# Interface mutations in a minibinder against a cyanobacterial S4 domain protein

The surface covered by the binder has two parts: a largely hydrophobic face of the target's N-terminal helix, and an adjoining patch rich in lysine and arginine. The target is an RNA-binding S4 domain-containing protein from Cyanobacteriota, and the binder is a three-helix minibinder of 76 residues. All structures and binding effects described here are computed predictions, not measurements.

Target sequence: MELIAKYSVNVFLLLYQQLRFYKTMKLDQFLKWHNFVSSGGEAKIFIKSGQVKVNGEIETKRGRKLVKGDKVMFLKNELIFE

Starting binder sequence: PPRRMRIMRWMRRLSRLSRRFLANADPDSDDADRIVDRLLERMERAMMVAARYLAGDEGGEEEEAILEAEDAADEQ

In silico complex, binder last:
Amino acid sequence: MELIAKYSVNVFLLLYQQLRFYKTMKLDQFLKWHNFVSSGGEAKIFIKSGQVKVNGEIETKRGRKLVKGDKVMFLKNELIFE
Amino acid sequence: PPRRMRIMRWMRRLSRLSRRFLANADPDSDDADRIVDRLLERMERAMMVAARYLAGDEGGEEEEAILEAEDAADEQ
């Protein structure tokens, strides 16, 4: 029973997955995921104040998109985005 | 309008809003996080309602009312 049009549902699910990916691949969410901060706002404070490095360079943009192999340094902790 | 048509309308609008967000959003803004969280919550609610409808479940009137109210607000 196709009570919901196949193309509309497929587009919806693709966009849902893209939004999930968008959120989980951001630098601020990565720090939150690893429990170094309790919120995205807290992460923003540390990132914008220059306390976070990505691949050895200070990153001030909370929305920095991480890719596999990126090295994130925060408070002498080094994490590798997998 | 029939239940299936309301569900399709909600999903179609959420798709349009999501597409617009992904095309135009500033990932560094505080508003982006709130918008994504809201969109994800609405999309998850719509998926739950659609699944219940396809299963023949007549429940979920509160969730549908929330989706309808949010859809009407977006139409403004």

In the starting model, binder helices 1 and 2 lie against target Phe12, Leu15, Tyr16, Leu19 and Tyr22. The loop between them and the acidic start of helix 2 meet target Lys23, Lys26, Lys44, Lys61 and Arg62. Each variant is made from the best design so far, called the parent, and is compared with it.

## A25P, D28A and L39F

After A25P, D28A and L39F, the predicted affinity is far lower. In the parent, binder Asp28 rests against target Lys61 and hydrogen-bonds to the Gly63 backbone, while binder Ala25 grazes target Tyr22 and binder Leu39 meets target Leu19. The variant cannot be placed reliably on the target. A constrained loop, a lost hydrogen bond or an oversized ring could each contribute, but their effects cannot be separated.

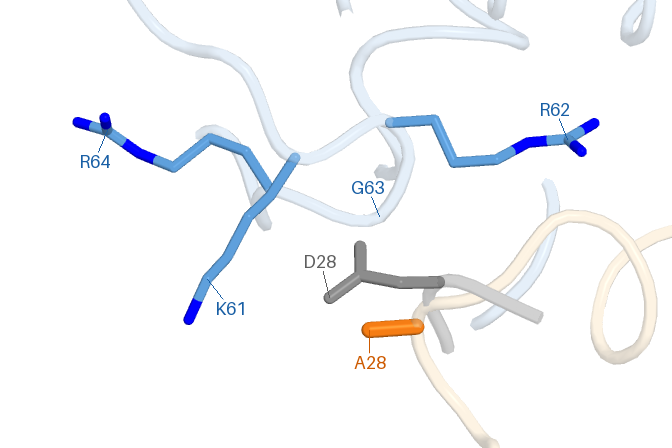
D28A laid onto the parent's pose near target Lys61, Arg62, Gly63 and Arg64, with the old side chain gray, the new one orange and target residues blue. These views use one predicted model apiece and draw its polar contacts as dashes; a bond that most other predictions lack is treated as absent in the text.

## R12K

Carrying R12K, the binder is essentially unchanged in predicted binding. Arg12, on binder helix 1, only brushes target Ser8, and lysine makes no lasting contact. The charge is conserved and the position is peripheral, so there is probably little to lose.

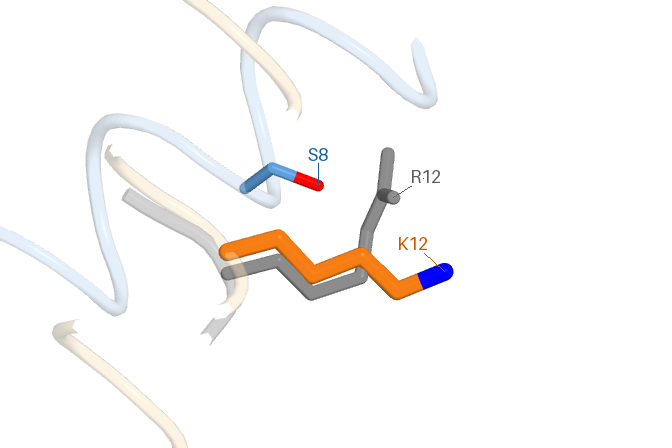
R12K beside target Ser8.

## F21A

F21A removes an aromatic ring from helix 1, and the computed affinity holds steady. Binder Phe21 lies against target Leu19 and Tyr22, whereas alanine keeps neither contact. Meanwhile binder Val36 shifts from target Tyr22 and Lys23 to Leu19, and the binder loop gains contact with target Gly63 and a backbone hydrogen bond to Arg62. These adjustments may compensate, or the ring may contribute little.

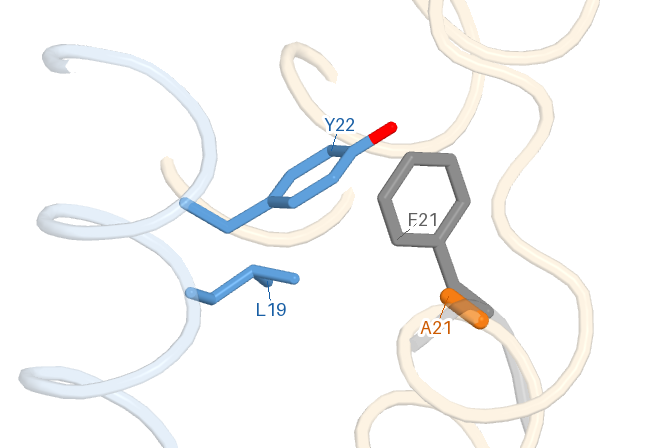
F21A with target Leu19 and Tyr22.

## R19Q

With R19Q swapped in, the variant is expected to bind much like the parent. Both side chains at this helix 1 position touch target Leu15. A leucine offers nothing to a charge, so the contact probably uses the aliphatic stem that arginine and glutamine share.

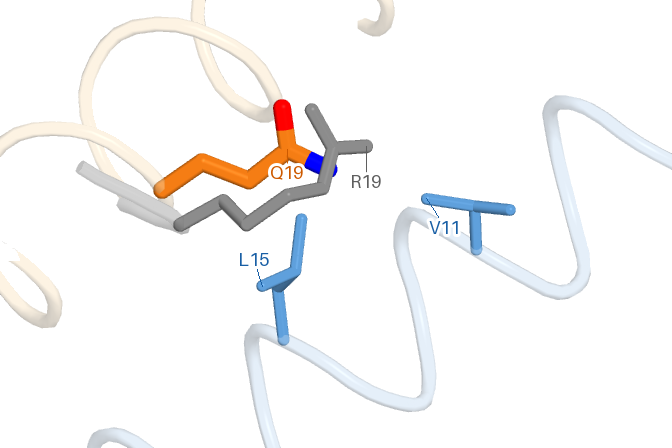
R19Q near target Val11 and Leu15.

## P27A

Evaluated in the model, P27A neither helps nor hurts binding. Binder Pro27, in the loop, touches target Tyr22 and forms a backbone hydrogen bond to target Lys26. Alanine keeps that bond and leans on target Gly63 instead, which suggests that the proline ring is not essential.

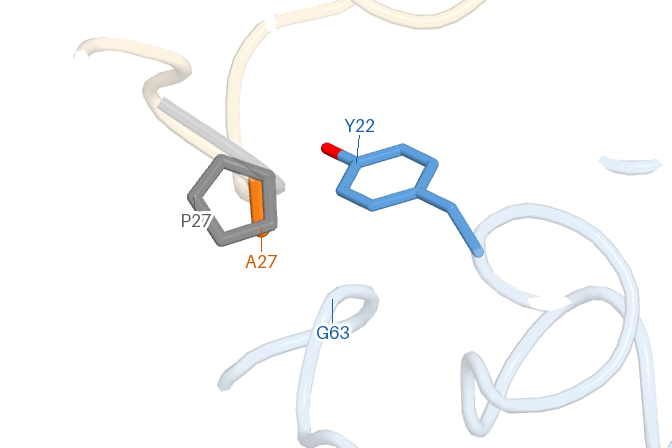
P27A with target Tyr22 and Gly63.

## A25L

After A25L, the modelled affinity is about the same. The larger loop residue turns a glancing contact with target Tyr22 into proper packing. However, binder Ser18 leaves target Leu19, and binder Asp28 loses its hydrogen bond to target Gly63. The gain and the losses may cancel.

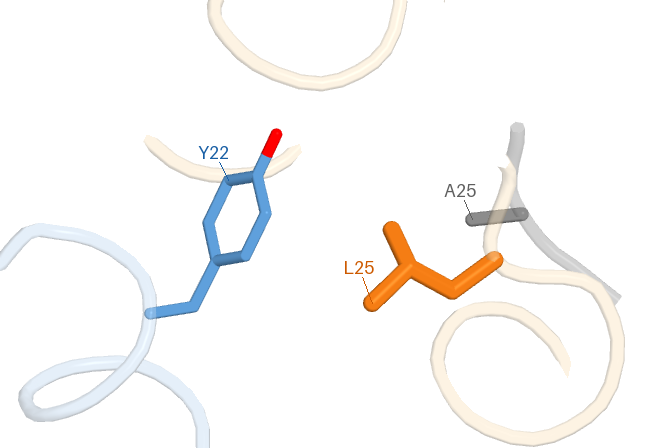
A25L beside target Tyr22, with the parent laid onto the variant's pose.

## R19A, V36A and L40I

Carrying R19A, V36A and L40I, the binder roughly matches the parent in predicted binding. Binder Ala19 still reaches target Leu15. On helix 2, binder Ala36 retains target Tyr22 and Lys23, while binder Ile40 keeps target Leu19 and Arg20 but gives up Tyr16. These nonpolar replacements preserve most contacts, which may explain the tolerance.

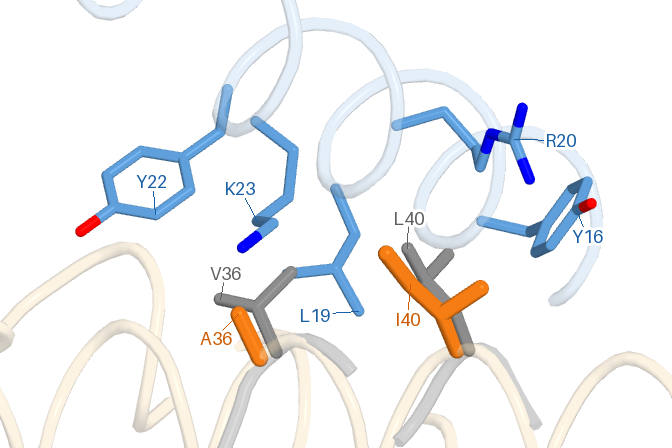
L40I and V36A against target Tyr16, Leu19, Arg20, Tyr22 and Lys23.

## P27G, M47P and Y53R

The binder is modified through P27G, M47P and Y53R, and its predicted affinity falls sharply. No dependable bound arrangement emerges. In the parent, binder Met47 sits among target Phe12, Leu13 and Tyr16, binder Pro27 meets target Tyr22 and Lys26, and binder Tyr53 has no persistent partner. Proline within helix 2 is a plausible cause, since it removes the methionine and interrupts helical hydrogen bonding, but glycine may also loosen the loop, and no mutation is isolated.

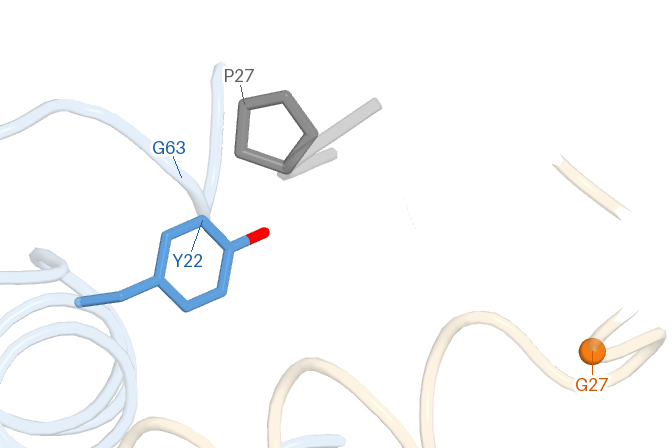
P27G laid onto the parent's pose near target Tyr22 and Gly63.

## R19Y, F21Y and D26L

Swapping in R19Y, F21Y and D26L leaves computed binding near that of the parent. Binder Tyr19 keeps the contact with target Leu15, binder Tyr21 disengages from target Leu19 and Tyr22, and binder Leu26 skims target Tyr22 as aspartate does. Among other shifts, target Lys26 trades its hydrogen bond with binder Pro27 for a salt bridge with binder Asp28. The contacts of binder position 21 again appear dispensable.

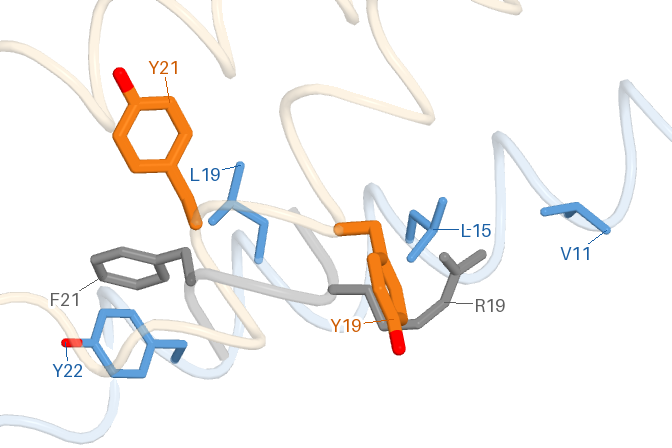
R19Y and F21Y with target Val11, Leu15, Leu19 and Tyr22.

## S15T, R19A and D71E

Evaluated together, S15T, R19A and D71E have no clear effect on predicted binding. Binder Ser15 lightly touches target Val11, Phe12 and Leu15; threonine, with its extra methyl group, settles onto Leu15 as binder Ala19 draws back from it. Position 71, on binder helix 3, stays out of the interface. A new hydrogen bond between binder Asp33 and target Gln29 brings no evident net benefit.

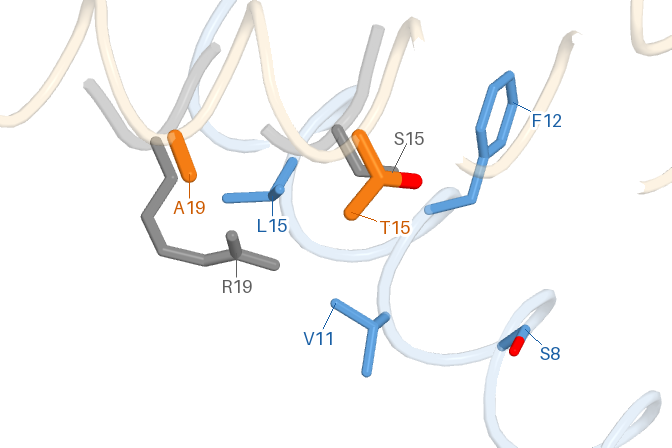
S15T and R19A near target Ser8, Val11, Phe12 and Leu15.

## A50M

After A50M, the expected affinity is much the same. Ala50, on binder helix 2, has no stable target contact, and methionine only just reaches target Val9, probably burying too little surface to matter. The starting design is still the parent.

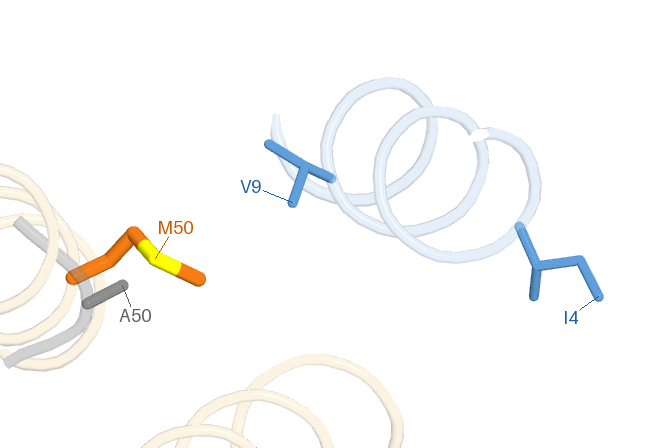
A50M near target Ile4 and Val9.

## V36L

Carrying V36L, the binder is improved in predicted binding. Binder Val36 contacts target Tyr22 and Lys23, and leucine keeps both while extending to Leu19. Elsewhere, binder Pro27 gains target Gly63 and binder Leu22 loses target Gln18. Because alanine is tolerated here in a combined variant, valine may add little, whereas leucine seems long enough to fill the site. This variant becomes the parent.

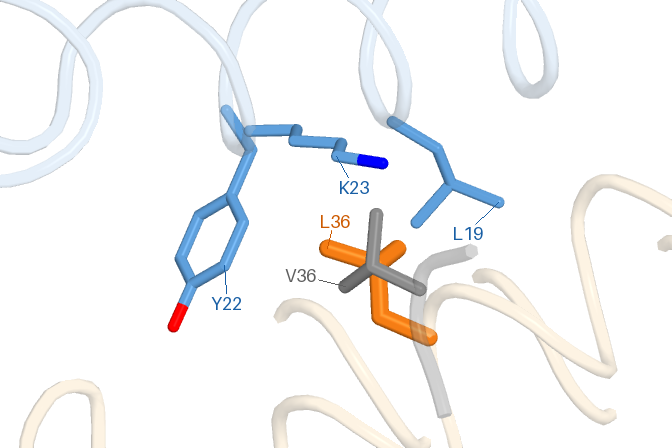
V36L against target Leu19, Tyr22 and Lys23.

## L36E

L36E places a charge at the same position, and the computed affinity falls. Glutamate keeps leucine's contacts with target Leu19, Tyr22 and Lys23, and even adds a hydrogen bond to the Lys23 backbone and a salt bridge to Lys26. The cost of stripping water from a carboxylate in a largely nonpolar site may outweigh these bonds. Binder Pro27 also loses its hydrogen bond to target Lys26, and binder Ser18 its contact with target Leu19. Leucine is retained.

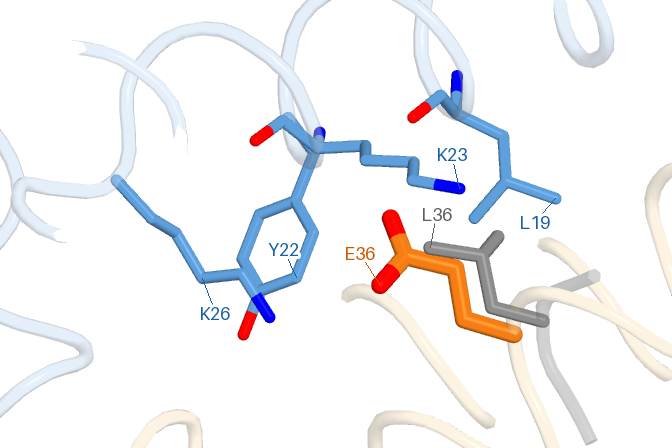
L36E with target Leu19, Tyr22, Lys23 and Lys26.

## D26N, L40A and L54M

With D26N, L40A and L54M swapped in, the design is predicted to be a weaker binder. Binder Leu40 fits against target Tyr16, Leu19 and Arg20, which alanine scarcely reaches. Binder Asn26 and Met54 make only marginal contacts, with target Tyr22 and Val9 respectively. Binder Ala46 gains target Phe12, but helix 1 loses contacts with target Ala5, Val9 and Leu19. A gap left by the leucine is the likeliest explanation, although L40A is not tested alone.

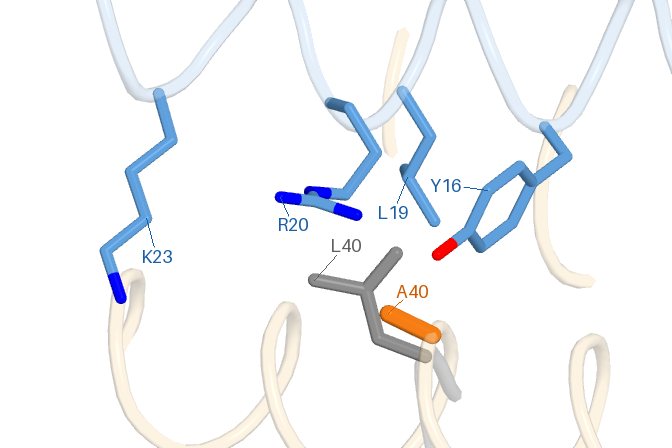
L40A with target Tyr16, Leu19, Arg20 and Lys23.

## D28E

When D28E is evaluated, it helps modelled binding. Like aspartate, binder Glu28 lies against target Lys61 and hydrogen-bonds to the Gly63 backbone, and it adds a hydrogen bond from its own backbone to target Arg62. The extra methylene may let the binder loop sit more comfortably against this basic patch without changing its charge. D28E joins V36L in the parent.

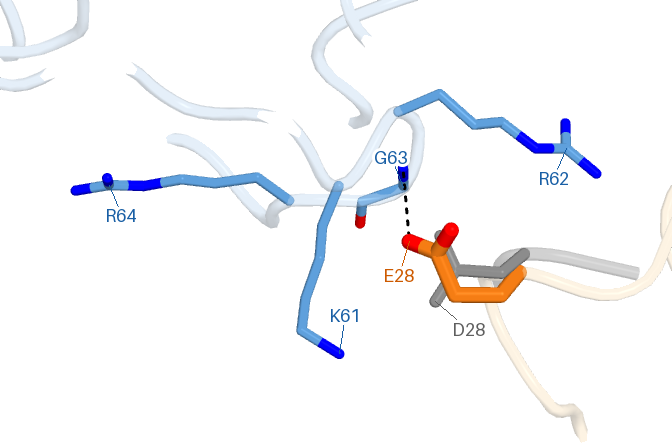
D28E beside target Lys61, Arg62, Gly63 and Arg64.

## P27E

After P27E, the predicted affinity is much lower. In this parent, binder Pro27 hydrogen-bonds through its backbone to target Lys26 and touches Gly63 and Lys65. Glutamate keeps none of these contacts, and binder Glu28 and Ser29 lose hydrogen bonds to target Gly63 and Arg62 respectively. Since alanine is tolerated in the starting design, loss of the ring seems an insufficient explanation. More probably, a long, charged side chain in an already acidic loop displaces it. The parent keeps proline.

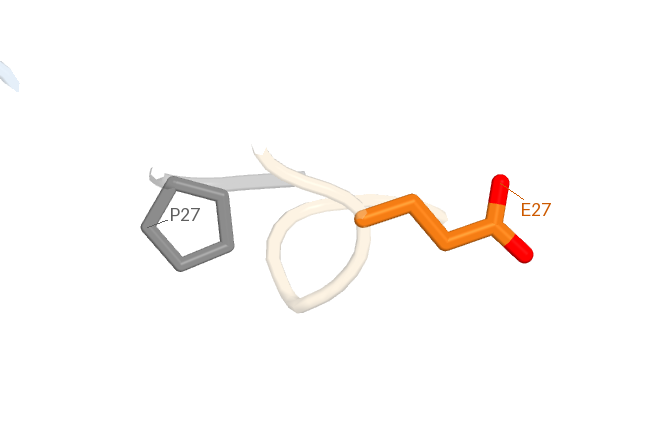
P27E with the parent laid onto the variant's pose and no target residue near enough to be drawn.

## R4L, D31E and E44Q

Carrying R4L, D31E and E44Q, the binder surpasses the parent in predicted binding. Binder Arg4 has no settled contact, whereas Leu4 meets target Met1 and Ala5. Binder position 31 stays off the interface. Binder Gln44 only grazes target Tyr16, giving up glutamate's packing and hydrogen bond there and its salt bridge to target Arg20. Binder Ala46 and Leu54 gain target Phe12 and Lys6 respectively, while binder Leu39 leaves target Leu19. A longer hydrophobic interface may outweigh the lost polar bonds, but no single mutation can be credited. All three are carried forward.

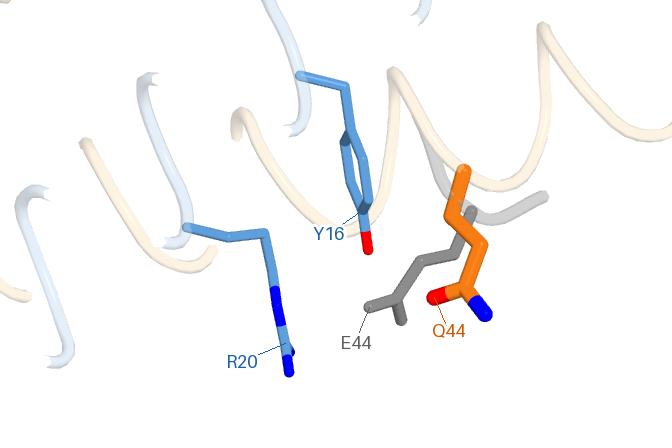
E44Q with target Tyr16 and Arg20.

## The final design and the target's preferences

The best design combines R4L, D28E, D31E, V36L and E44Q. It is predicted to bind far better than the starting design, with a confidently modelled interface.

Final binder sequence: PPRLMRIMRWMRRLSRLSRRFLANADPESDEADRILDRLLERMQRAMMVAARYLAGDEGGEEEEAILEAEDAADEQ

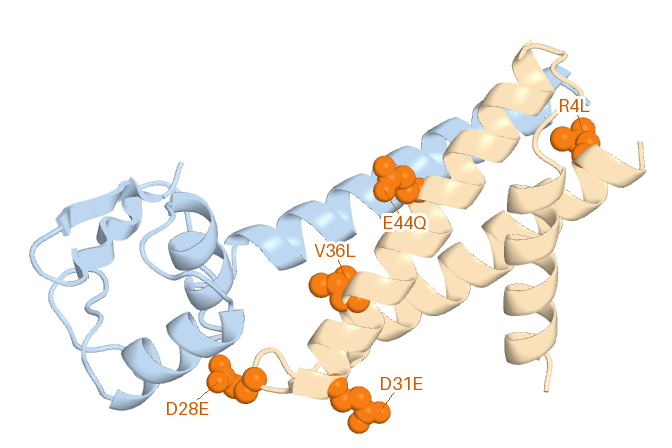
The final complex, with the target pale blue, the binder pale orange and the side chains that differ from the start as orange spheres.

Along the target helix, the predictions favor continuous nonpolar cover. Binder Met11, Leu14, Met43 and Met47 surround target Phe12, while binder Leu22, Leu36 and Leu40 gather around target Leu19. Leucine is the best residue tried at binder position 36, and position 40 appears to need a bulky aliphatic side chain such as leucine or isoleucine. Leucine at position 4 extends the cover, although its support comes from a combined variant. Binder positions 12, 19, 21 and 50 accept the substitutions tried without predicted gain.

At the basic patch, the predictions favor well-placed acids and backbone hydrogen bonds: glutamate at binder position 28, a compact proline or alanine at 27, and salt bridges from binder Asp30, Asp33 and Asp37, which are modelled but never varied. They disfavor glutamate at binder positions 27 and 36, despite the positive charge nearby. With less certainty, because the mutations occur in combination, they also argue against shortening binder Leu40 or introducing proline at position 25 or within helix 2.